Client: What surface of the target does this antibody Fv cover?

Consultant: It covers a helix and the loop before it, near the start of a sequence from Streptomyces 3-deoxy-D-manno-octulosonic acid transferase. All the structures and binding effects we discuss are computed, not measured in a laboratory.

Client: Here are the sequences, numbered sequentially along each chain rather than by an antibody scheme.

Target: MTDVVDSDELLRRMHRARACAVEQERAWRSRREELRPTDPEGSREAAVRTIAYEAVLRVLDEVLTPGRNAP

Starting design: VH: QVQLVQSGAEVKKPGASVKVSCKAFGYTFTGYEIHWVRQAPGQGLEWVGWILPVDAYTRYAQKFQGRVTMTRDTSISTAYMELSRLRSDDTAVYYCARDEEFGDVLGLAYWGQGTMVTVSS VL: DIQMTQSPSSVSASVGDRVTIACQASQSISSSLNWYQQRPGKAPQLLIYKASSLQSGVPSRFSGSGSGTDFTLTINSLQPEDFATYYCQQSKGSRLTFGGGTKLEIK

Folding the sequences together gives this model.
């Protein structure tokens, strides 16, 4: 049986998912710089993950704050 | 190891405001909600609100709406709860507690030591 | 907001007894129910989350059951350290609420 999640709790869960994506993006960006001098291939893989989480954040921001593009 | 350390006891007069701090250690502060729960002497637990530090998104219990403000300073991993227009029935121990991220544990697993706030003439 | 009603408000029991504590929600919360133990002068400690899942480090004599509106905490074979106050708390909504608490006293 599928439980219905009310809109306030769904919104809270989306904010928590955004928090996770922010941390993942930060961690992979830091990893990219760490690896750059000694493991360029690993650094490029970390860069791909950084970009992936940036895209996730853009989607979540559009859902959570539809006017975020405004100055 | 996850730890929440709160500011010291406060004595206030009615009508004043109090700001209690909660400094987080041992985890990524911005990723987890900080909840505030109070307990009047001899009474049960009462939820005050939560803040999500990454974006300062908050939710307050209805009875505190308009009197409570939750903030944070991510540069020092510290959450704050400010309660205004204090009255004697706000006398309580105020706890901060960390909620879990999405996953198997959804309860308040980590608690600060509590901050006694006494409101008296 | 979702109201949580605990019963009884207090109970006297002896070491070795089996104790049950009830918690009722004013509307369905599915399994979004947590239990806490609070010893005098201490912060609460999480015992059970999602109605029936034991928090790490909690003895197996504690168990939780229920779904929807009616929930139970059971303590099998009470130990001296179990004499404390117990709170249920719903996390279905974005605003949390606690039950009124059940004080477990030694007989």
């Amino acid at each position: 049986m599928t439980d219905v999640v009310d809109s306030d709790e769904l919104l809270r869960r989306m904010h928590r998912a955004r928090a996770c994506a922010v941390e993942q993006e930060r961690a992979w960006r830091s990893r990219r710089e760490e690896l750059r001098p000694t493991d360029p291939e690993g650094s490029r893989e970390a860069a791909v993950r950084t970009i992936a989480y940036e895209a996730v954040l853009r989607v979540l921001d559009e859902v959570l704050t539809p006017g975020r593009n405004a100055p | 190891q996850v730890q929440l350390v709160q500011s010291g006891a406060e004595v206030k007069k009615p009508g004043a405001s109090v700001k209690v701090s909660c400094k987080a250690f041992g985890y990524t502060f911005t990723g987890y909600e900080i909840h505030w729960v109070r307990q009047a002497p001899g009474q049960g637990l009462e939820w005050v609100g939560w803040i999500l530090p990454v974006d300062a998104y908050t939710r307050y219990a209805q009875k505190f709406q308009g009197r409570v403000t939750m903030t944070r300073d991510t540069s020092i991993s510290t959450a704050y709860m400010e309660l205004s227009r204090l009255r004697s029935d706000d006398t309580a121990v105020y706890y901060c507690a960390r909620d879990e991220e999405f996953g198997d544990v959804l309860g308040l697993a980590y608690w600060g030591q509590g901050t006694m706030v006494t409101v008296s003439s | 907001d979702i109201q949580m009603t605990q019963s009884p408000s207090s109970v006297s029991a002896s070491v070795g007894d089996r104790v049950t504590i009830a918690c009722q929600a004013s509307q369905s919360i599915s399994s979004s129910l947590n239990w806490y133990q609070q010893r005098p002068g201490k912060a609460p400690q999480l015992l059970i989350y999602k109605a029936s899942s034991l928090q790490s480090g909690v003895p197996s004599r504690f168990s939780g059951s229920g779904s929807g509106t009616d929930f139970t905490l059971t303590i099998n074979s009470l130990q001296p350290e179990d004499f404390a106050t117990y709170y249920c708390q719903q996390s279905k909504g974005s605003r949390l609420t606690f039950g009124g608490g059940t004080k477990l006293e030694i007989k």

How do they meet?

Consultant: VH Glu33 and Asp99 form salt bridges with target Arg12 and Arg16. CDR-H2 lies along the helix from target Asp8 to Val22, while VL reaches target Asp3 and Asp8.

Client: The first trial changes VH Gly31 to Val and VL Leu96 to Tyr. What happens?

Consultant: The pair comes out ahead in the prediction and becomes the current lead. In CDR-H1, glycine only grazes target Ala19, whereas valine rests against Ala19 and Glu23. In CDR-L3, leucine has no stable contact, whereas tyrosine lies against target Arg12 and hydrogen-bonds to it. Both plausibly fill empty space, but their contributions cannot be separated here.

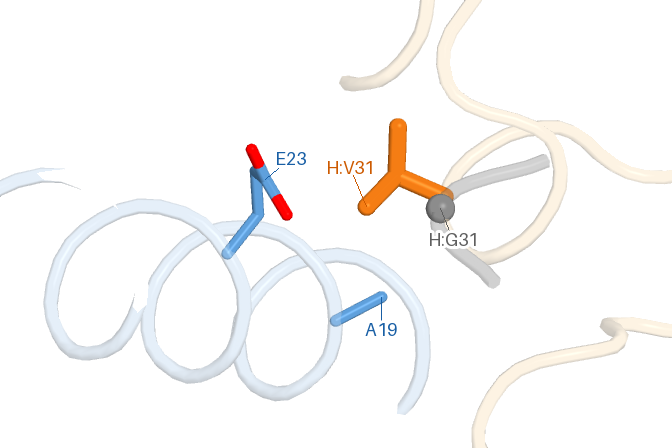
VH Gly31 to Val, with the old residue gray, the new one orange, and target Ala19 and Glu23 blue. Here and below, any dashes link polar atoms that lie close in one sampled model; the discussion ignores those that don't recur across predictions.

Client: What about VH Tyr57 to Ser?

Consultant: Computed binding goes down sharply. This CDR-H2 ring covers target Leu11 and His15, and with serine the Fv has no reliable placement. Serine is probably too small to cover that patch.

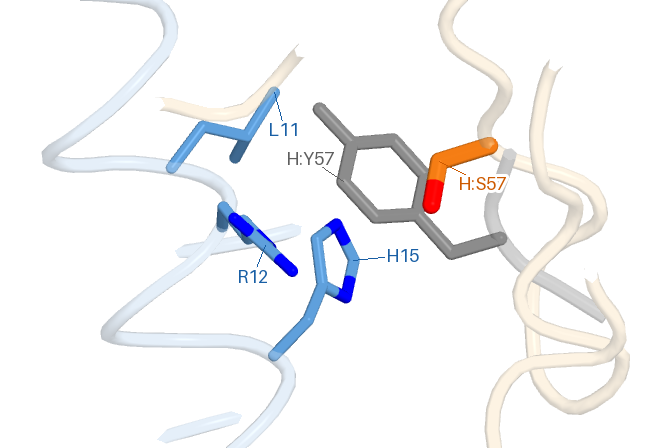
VH Tyr57 to Ser, beside target Leu11, Arg12 and His15.

Client: And VH Glu33 to Asp with VL Ser30 to Ala?

Consultant: That comes out far behind in the prediction. Glu33 in CDR-H1 pairs with target Arg12 and Arg16, and Ser30 in CDR-L1 hydrogen-bonds to target Asp3. Aspartate shortens the acid's reach and alanine removes the hydroxyl. Either could matter, and the new complex is too uncertain to show which.

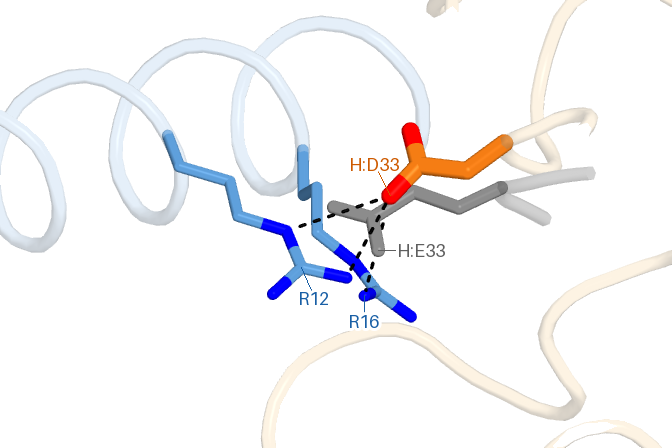
VH Glu33 to Asp, with target Arg12 and Arg16.

Client: How do VH Val31 to Lys and VH Tyr57 to His fare?

Consultant: They are predicted to weaken binding greatly, and no dependable arrangement emerges. Lysine puts a long, charged chain where valine meets target Ala19 and Glu23, while histidine offers target Leu11 and His15 a smaller, more polar ring. Packing may suffer at either site.

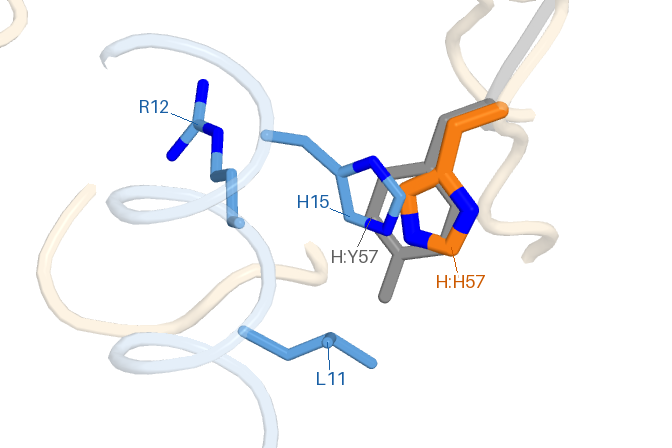
VH Tyr57 to His, near target Leu11, Arg12 and His15.

Client: What of VH Tyr57 to Phe with VL Ser94 to Glu?

Consultant: Computed binding goes down. Phenylalanine still covers target Leu11 and His15. In CDR-L3, glutamate keeps serine's contact with target Asp8 and its backbone hydrogen bond to Glu9, but brings a negative charge close to Asp8. VH Arg59 also stops packing against that aspartate. Repulsion is a reasonable explanation, though losing the tyrosine hydroxyl may contribute.

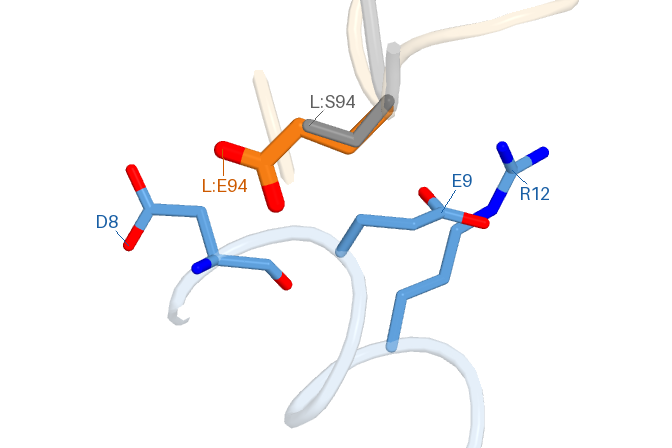
VL Ser94 to Glu, with target Asp8, Glu9 and Arg12.

Client: What do VH Leu106 to Arg and VL Gly93 to Asn do?

Consultant: They are predicted to strengthen binding, and both join the current lead. In CDR-H3, leucine makes no lasting contact, while arginine leans on target Arg16, despite the nearby positive charges of Arg12 and Arg16. Asparagine in CDR-L3 only brushes target Glu9 and Arg12, as glycine does. These contacts do not clearly explain the gain.

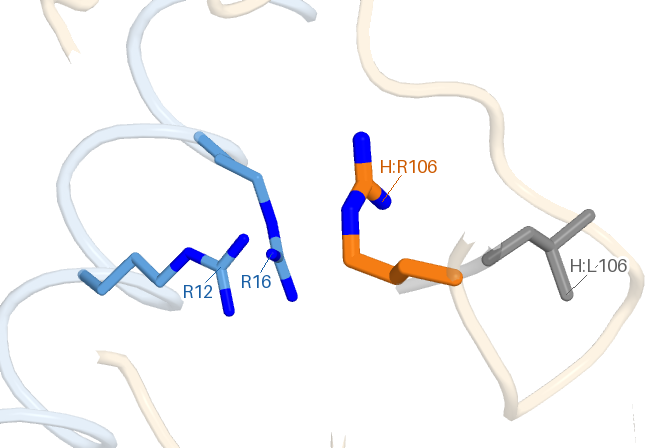
VH Leu106 to Arg, beside target Arg12 and Arg16.

Client: And VH Arg106 to Gln?

Consultant: Computed binding is about level, so arginine stays. Glutamine gives up the contact with target Arg16 but also avoids crowding positive charges together. Those effects may cancel, or both may be small.

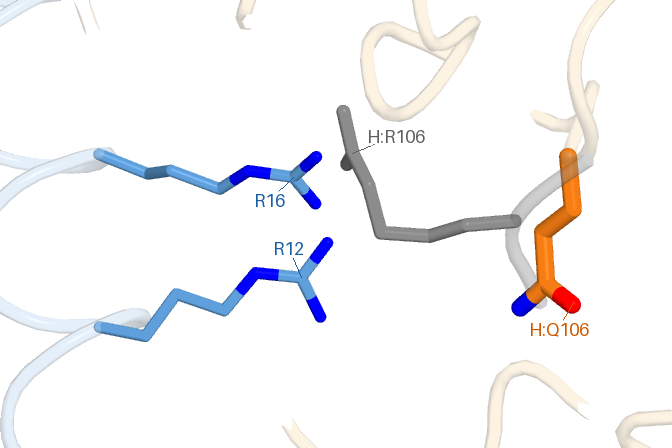
VH Arg106 to Gln, near target Arg12 and Arg16.

Client: What happens with VH Asp55 to Tyr?

Consultant: It falls far behind in the prediction. Aspartate in CDR-H2 hydrogen-bonds to target His15, and with tyrosine the complex cannot be modelled with confidence. A bulky ring probably cannot stand in for that short polar partner.

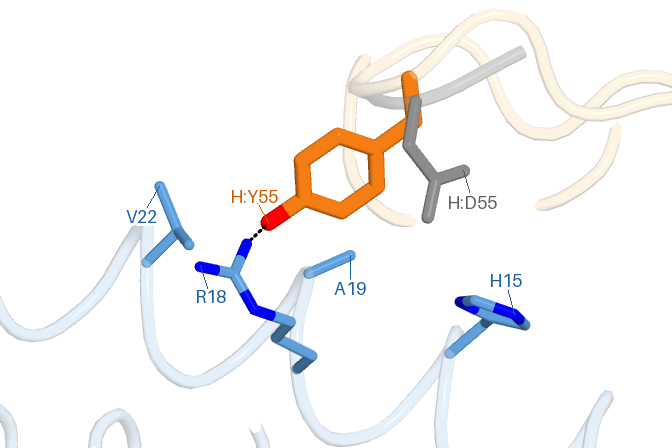
VH Asp55 to Tyr, with target His15, Arg18, Ala19 and Val22.

Client: How about VH Val31 to Leu with VH Trp50 to Asp?

Consultant: Computed binding drops steeply. Leucine keeps valine's contact with target Glu23 but loses Ala19. Tryptophan in CDR-H2 lies against target Arg12, whereas aspartate finds no steady partner despite its complementary charge. Nearby, VH Arg59 switches its salt bridge from target Asp8 to Glu9, and VH Val54 leaves target Val22. Losing the broad ring may unsettle this region, although leucine could share the blame.

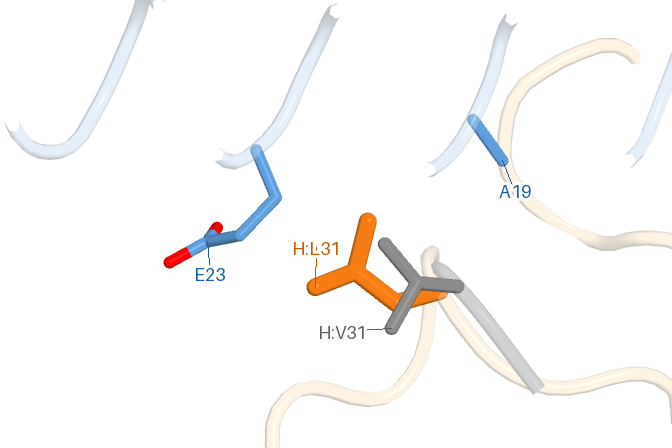
VH Val31 to Leu, beside target Ala19 and Glu23.

Client: And VH Glu100 to Met?

Consultant: The change is predicted to weaken binding. At this CDR-H3 position, neither the current lead's glutamate nor methionine holds a consistent contact with the target, so the contacts leave the result unexplained.

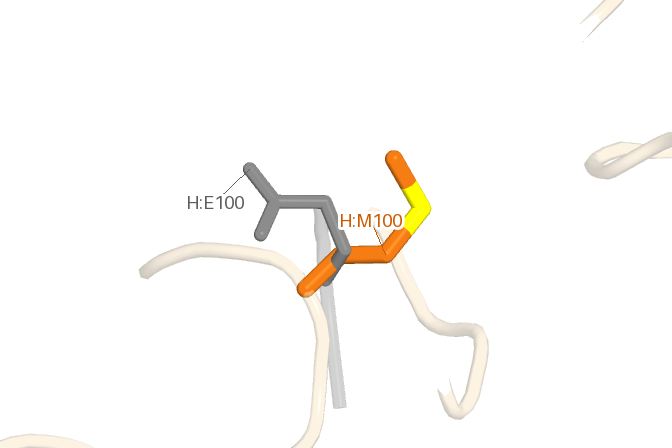
VH Glu100 to Met, with no target residue close enough to draw.

Client: What about VH Trp50 to Val with VH Arg106 to Gly?

Consultant: The pair comes out behind in the prediction. Valine loses tryptophan's packing against target Arg12, and glycine loses arginine's against target Arg16. The Fv shifts, bringing VH Tyr57 onto target Arg12 and VL Asn93 onto target Glu9. These new contacts apparently fail to make up for what is removed.

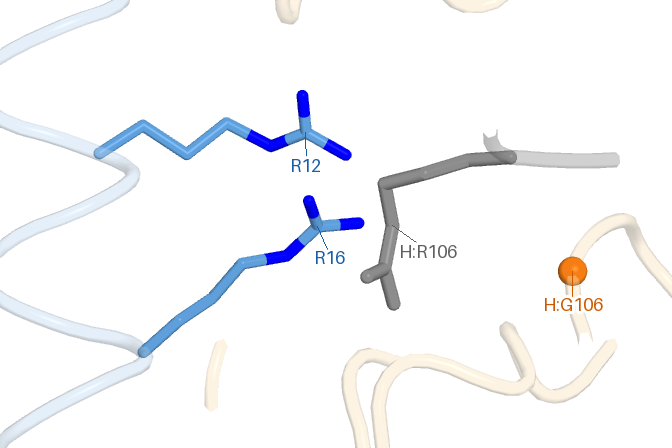
VH Arg106 to Gly, with target Arg12 and Arg16.

Client: How does the trial of VH Asp99 to Glu and VL Tyr96 to Gly go?

Consultant: Computed binding goes down a long way, with no trustworthy placement of the Fv. Both original residues hold target Arg12, Asp99 through a salt bridge from CDR-H3 and Tyr96 through packing and a hydrogen bond. Lengthening the acid while removing the ring may disrupt that site, and glycine may also loosen CDR-L3.

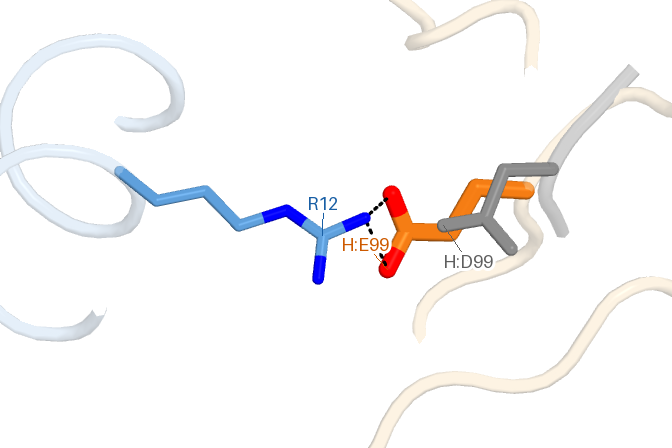
VH Asp99 to Glu, beside target Arg12.

Client: And VH Val31 to Phe with VL Lys92 to Asn?

Consultant: They are predicted to weaken binding severely. Phenylalanine touches target Ala19 and Cys20 instead of Ala19 and Glu23. In CDR-L3, lysine's salt bridge to target Asp3 disappears, and asparagine merely skims Glu9. The larger ring, the lost charge pair or both could be responsible.

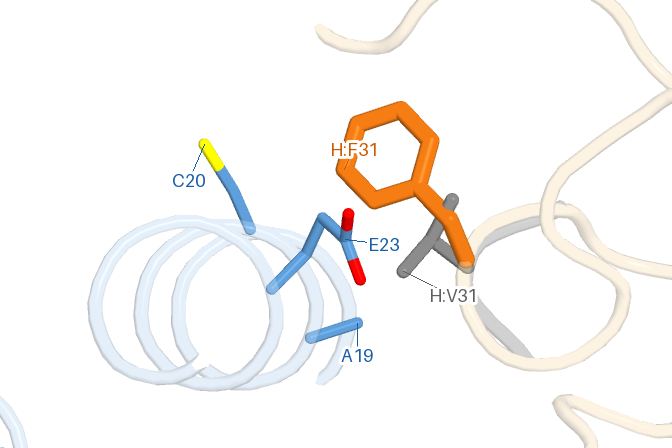
VH Val31 to Phe, near target Ala19, Cys20 and Glu23.

Client: What does VH Val54 to Glu do?

Consultant: Computed binding goes up, and the change enters the current lead. Glutamate in CDR-H2 preserves valine's packing against target Ala19 and Val22 and adds a salt bridge to Arg18. Its carbon stem seems to do valine's job while its acidic tip reaches a further positive charge.

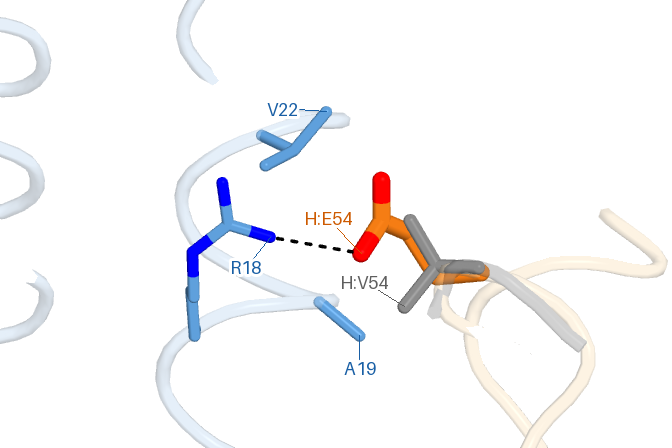
VH Val54 to Glu, with target Arg18, Ala19 and Val22.

Client: How about VL Ser30 to Tyr?

Consultant: The prediction is essentially unchanged, and serine stays. Tyrosine replaces the hydrogen bond to target Asp3 with packing against it. Salt bridges from VL Lys92 to target Asp3 and from VH Glu33 to target Arg16 also vanish, so the new packing may offset some losses.

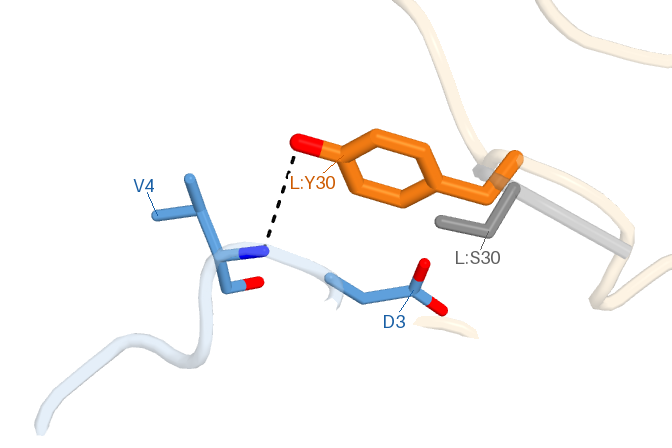
VL Ser30 to Tyr, beside target Asp3 and Val4.

Client: What of VH Asp104 to Trp with VL Ser94 to His?

Consultant: That pair comes out behind in the prediction. Tryptophan in CDR-H3 reaches target Arg13, where aspartate has no regular partner. Histidine keeps the contact with target Asp8 and adds Arg12, but loses the backbone hydrogen bond to Glu9. Elsewhere, VH Arg106 gains a salt bridge to target Glu9, while VL Lys92 loses its own to target Asp3. The added contacts may be worth less than those displaced.

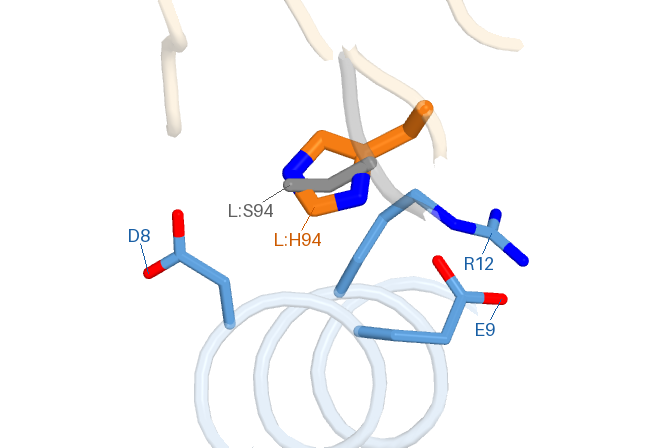
VL Ser94 to His, near target Asp8, Glu9 and Arg12.

Client: And VH Asp104 to Pro with VL Tyr96 to His?

Consultant: Computed binding holds roughly steady, and neither change is kept. Proline only brushes target Arg13. Histidine loses tyrosine's packing and hydrogen bond with target Arg12, and VH Asp99 loses its salt bridge there too. The contacts do not explain why this is tolerated, but it cautions against calling Tyr96 essential.

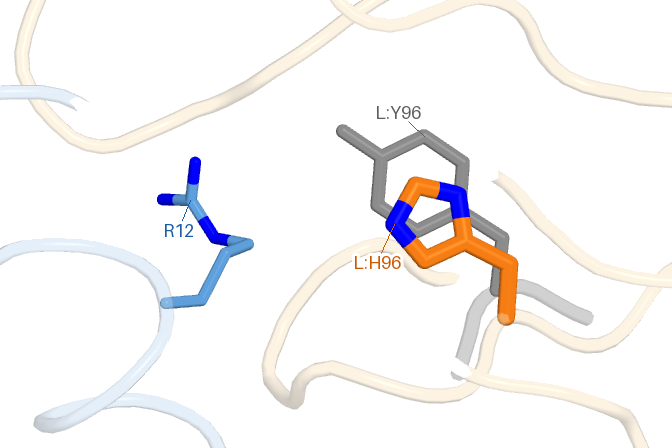
VL Tyr96 to His, with target Arg12.

Client: Which design is best overall?

Consultant: The one carrying VH Gly31 to Val, Val54 to Glu and Leu106 to Arg, with VL Gly93 to Asn and Leu96 to Tyr. It comes out far ahead of the start in the prediction, and its interface is modelled with confidence.

Final design: VH: QVQLVQSGAEVKKPGASVKVSCKAFGYTFTVYEIHWVRQAPGQGLEWVGWILPEDAYTRYAQKFQGRVTMTRDTSISTAYMELSRLRSDDTAVYYCARDEEFGDVRGLAYWGQGTMVTVSS VL: DIQMTQSPSSVSASVGDRVTIACQASQSISSSLNWYQQRPGKAPQLLIYKASSLQSGVPSRFSGSGSGTDFTLTINSLQPEDFATYYCQQSKNSRYTFGGGTKLEIK

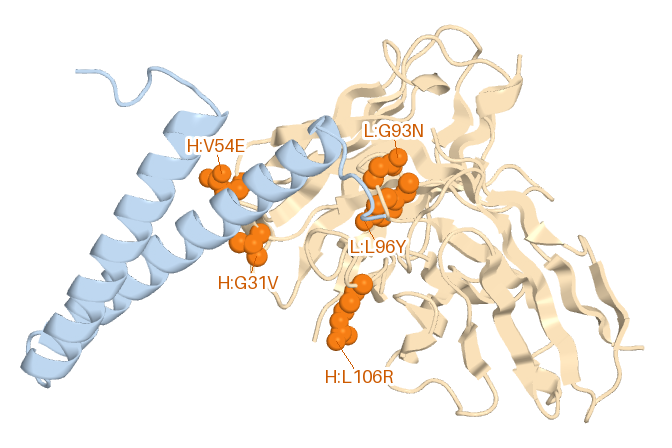
The whole final complex, with the target pale blue, the binder pale orange and the side chains that differ from the start as orange spheres.

Client: So what does this target want from a binder?

Consultant: The predictions favor acids facing the helix's arginines: VH Glu33 and Asp99 at target Arg12 and Arg16, and VH Glu54 at target Arg18. They also favor an aromatic ring at VH 57 over target Leu11 and His15, and a short hydrogen-bonding residue at VH 55. Changes made singly support the choices at VH 54, 55 and 57, as well as keeping VH Glu100.

Paired changes suggest, less firmly, compact valine at VH 31, tryptophan at VH 50 against target Arg12, lysine at VL 92 toward target Asp3, and small, neutral serine at VL 94. There is some latitude at VH 106, VL 30 and VL 96. The predictions discourage shrinking the VH 50 and 57 rings, adding bulk at VH 31 or 55, altering the acids' reach at VH 33 and 99, and placing a negative charge beside target Asp8.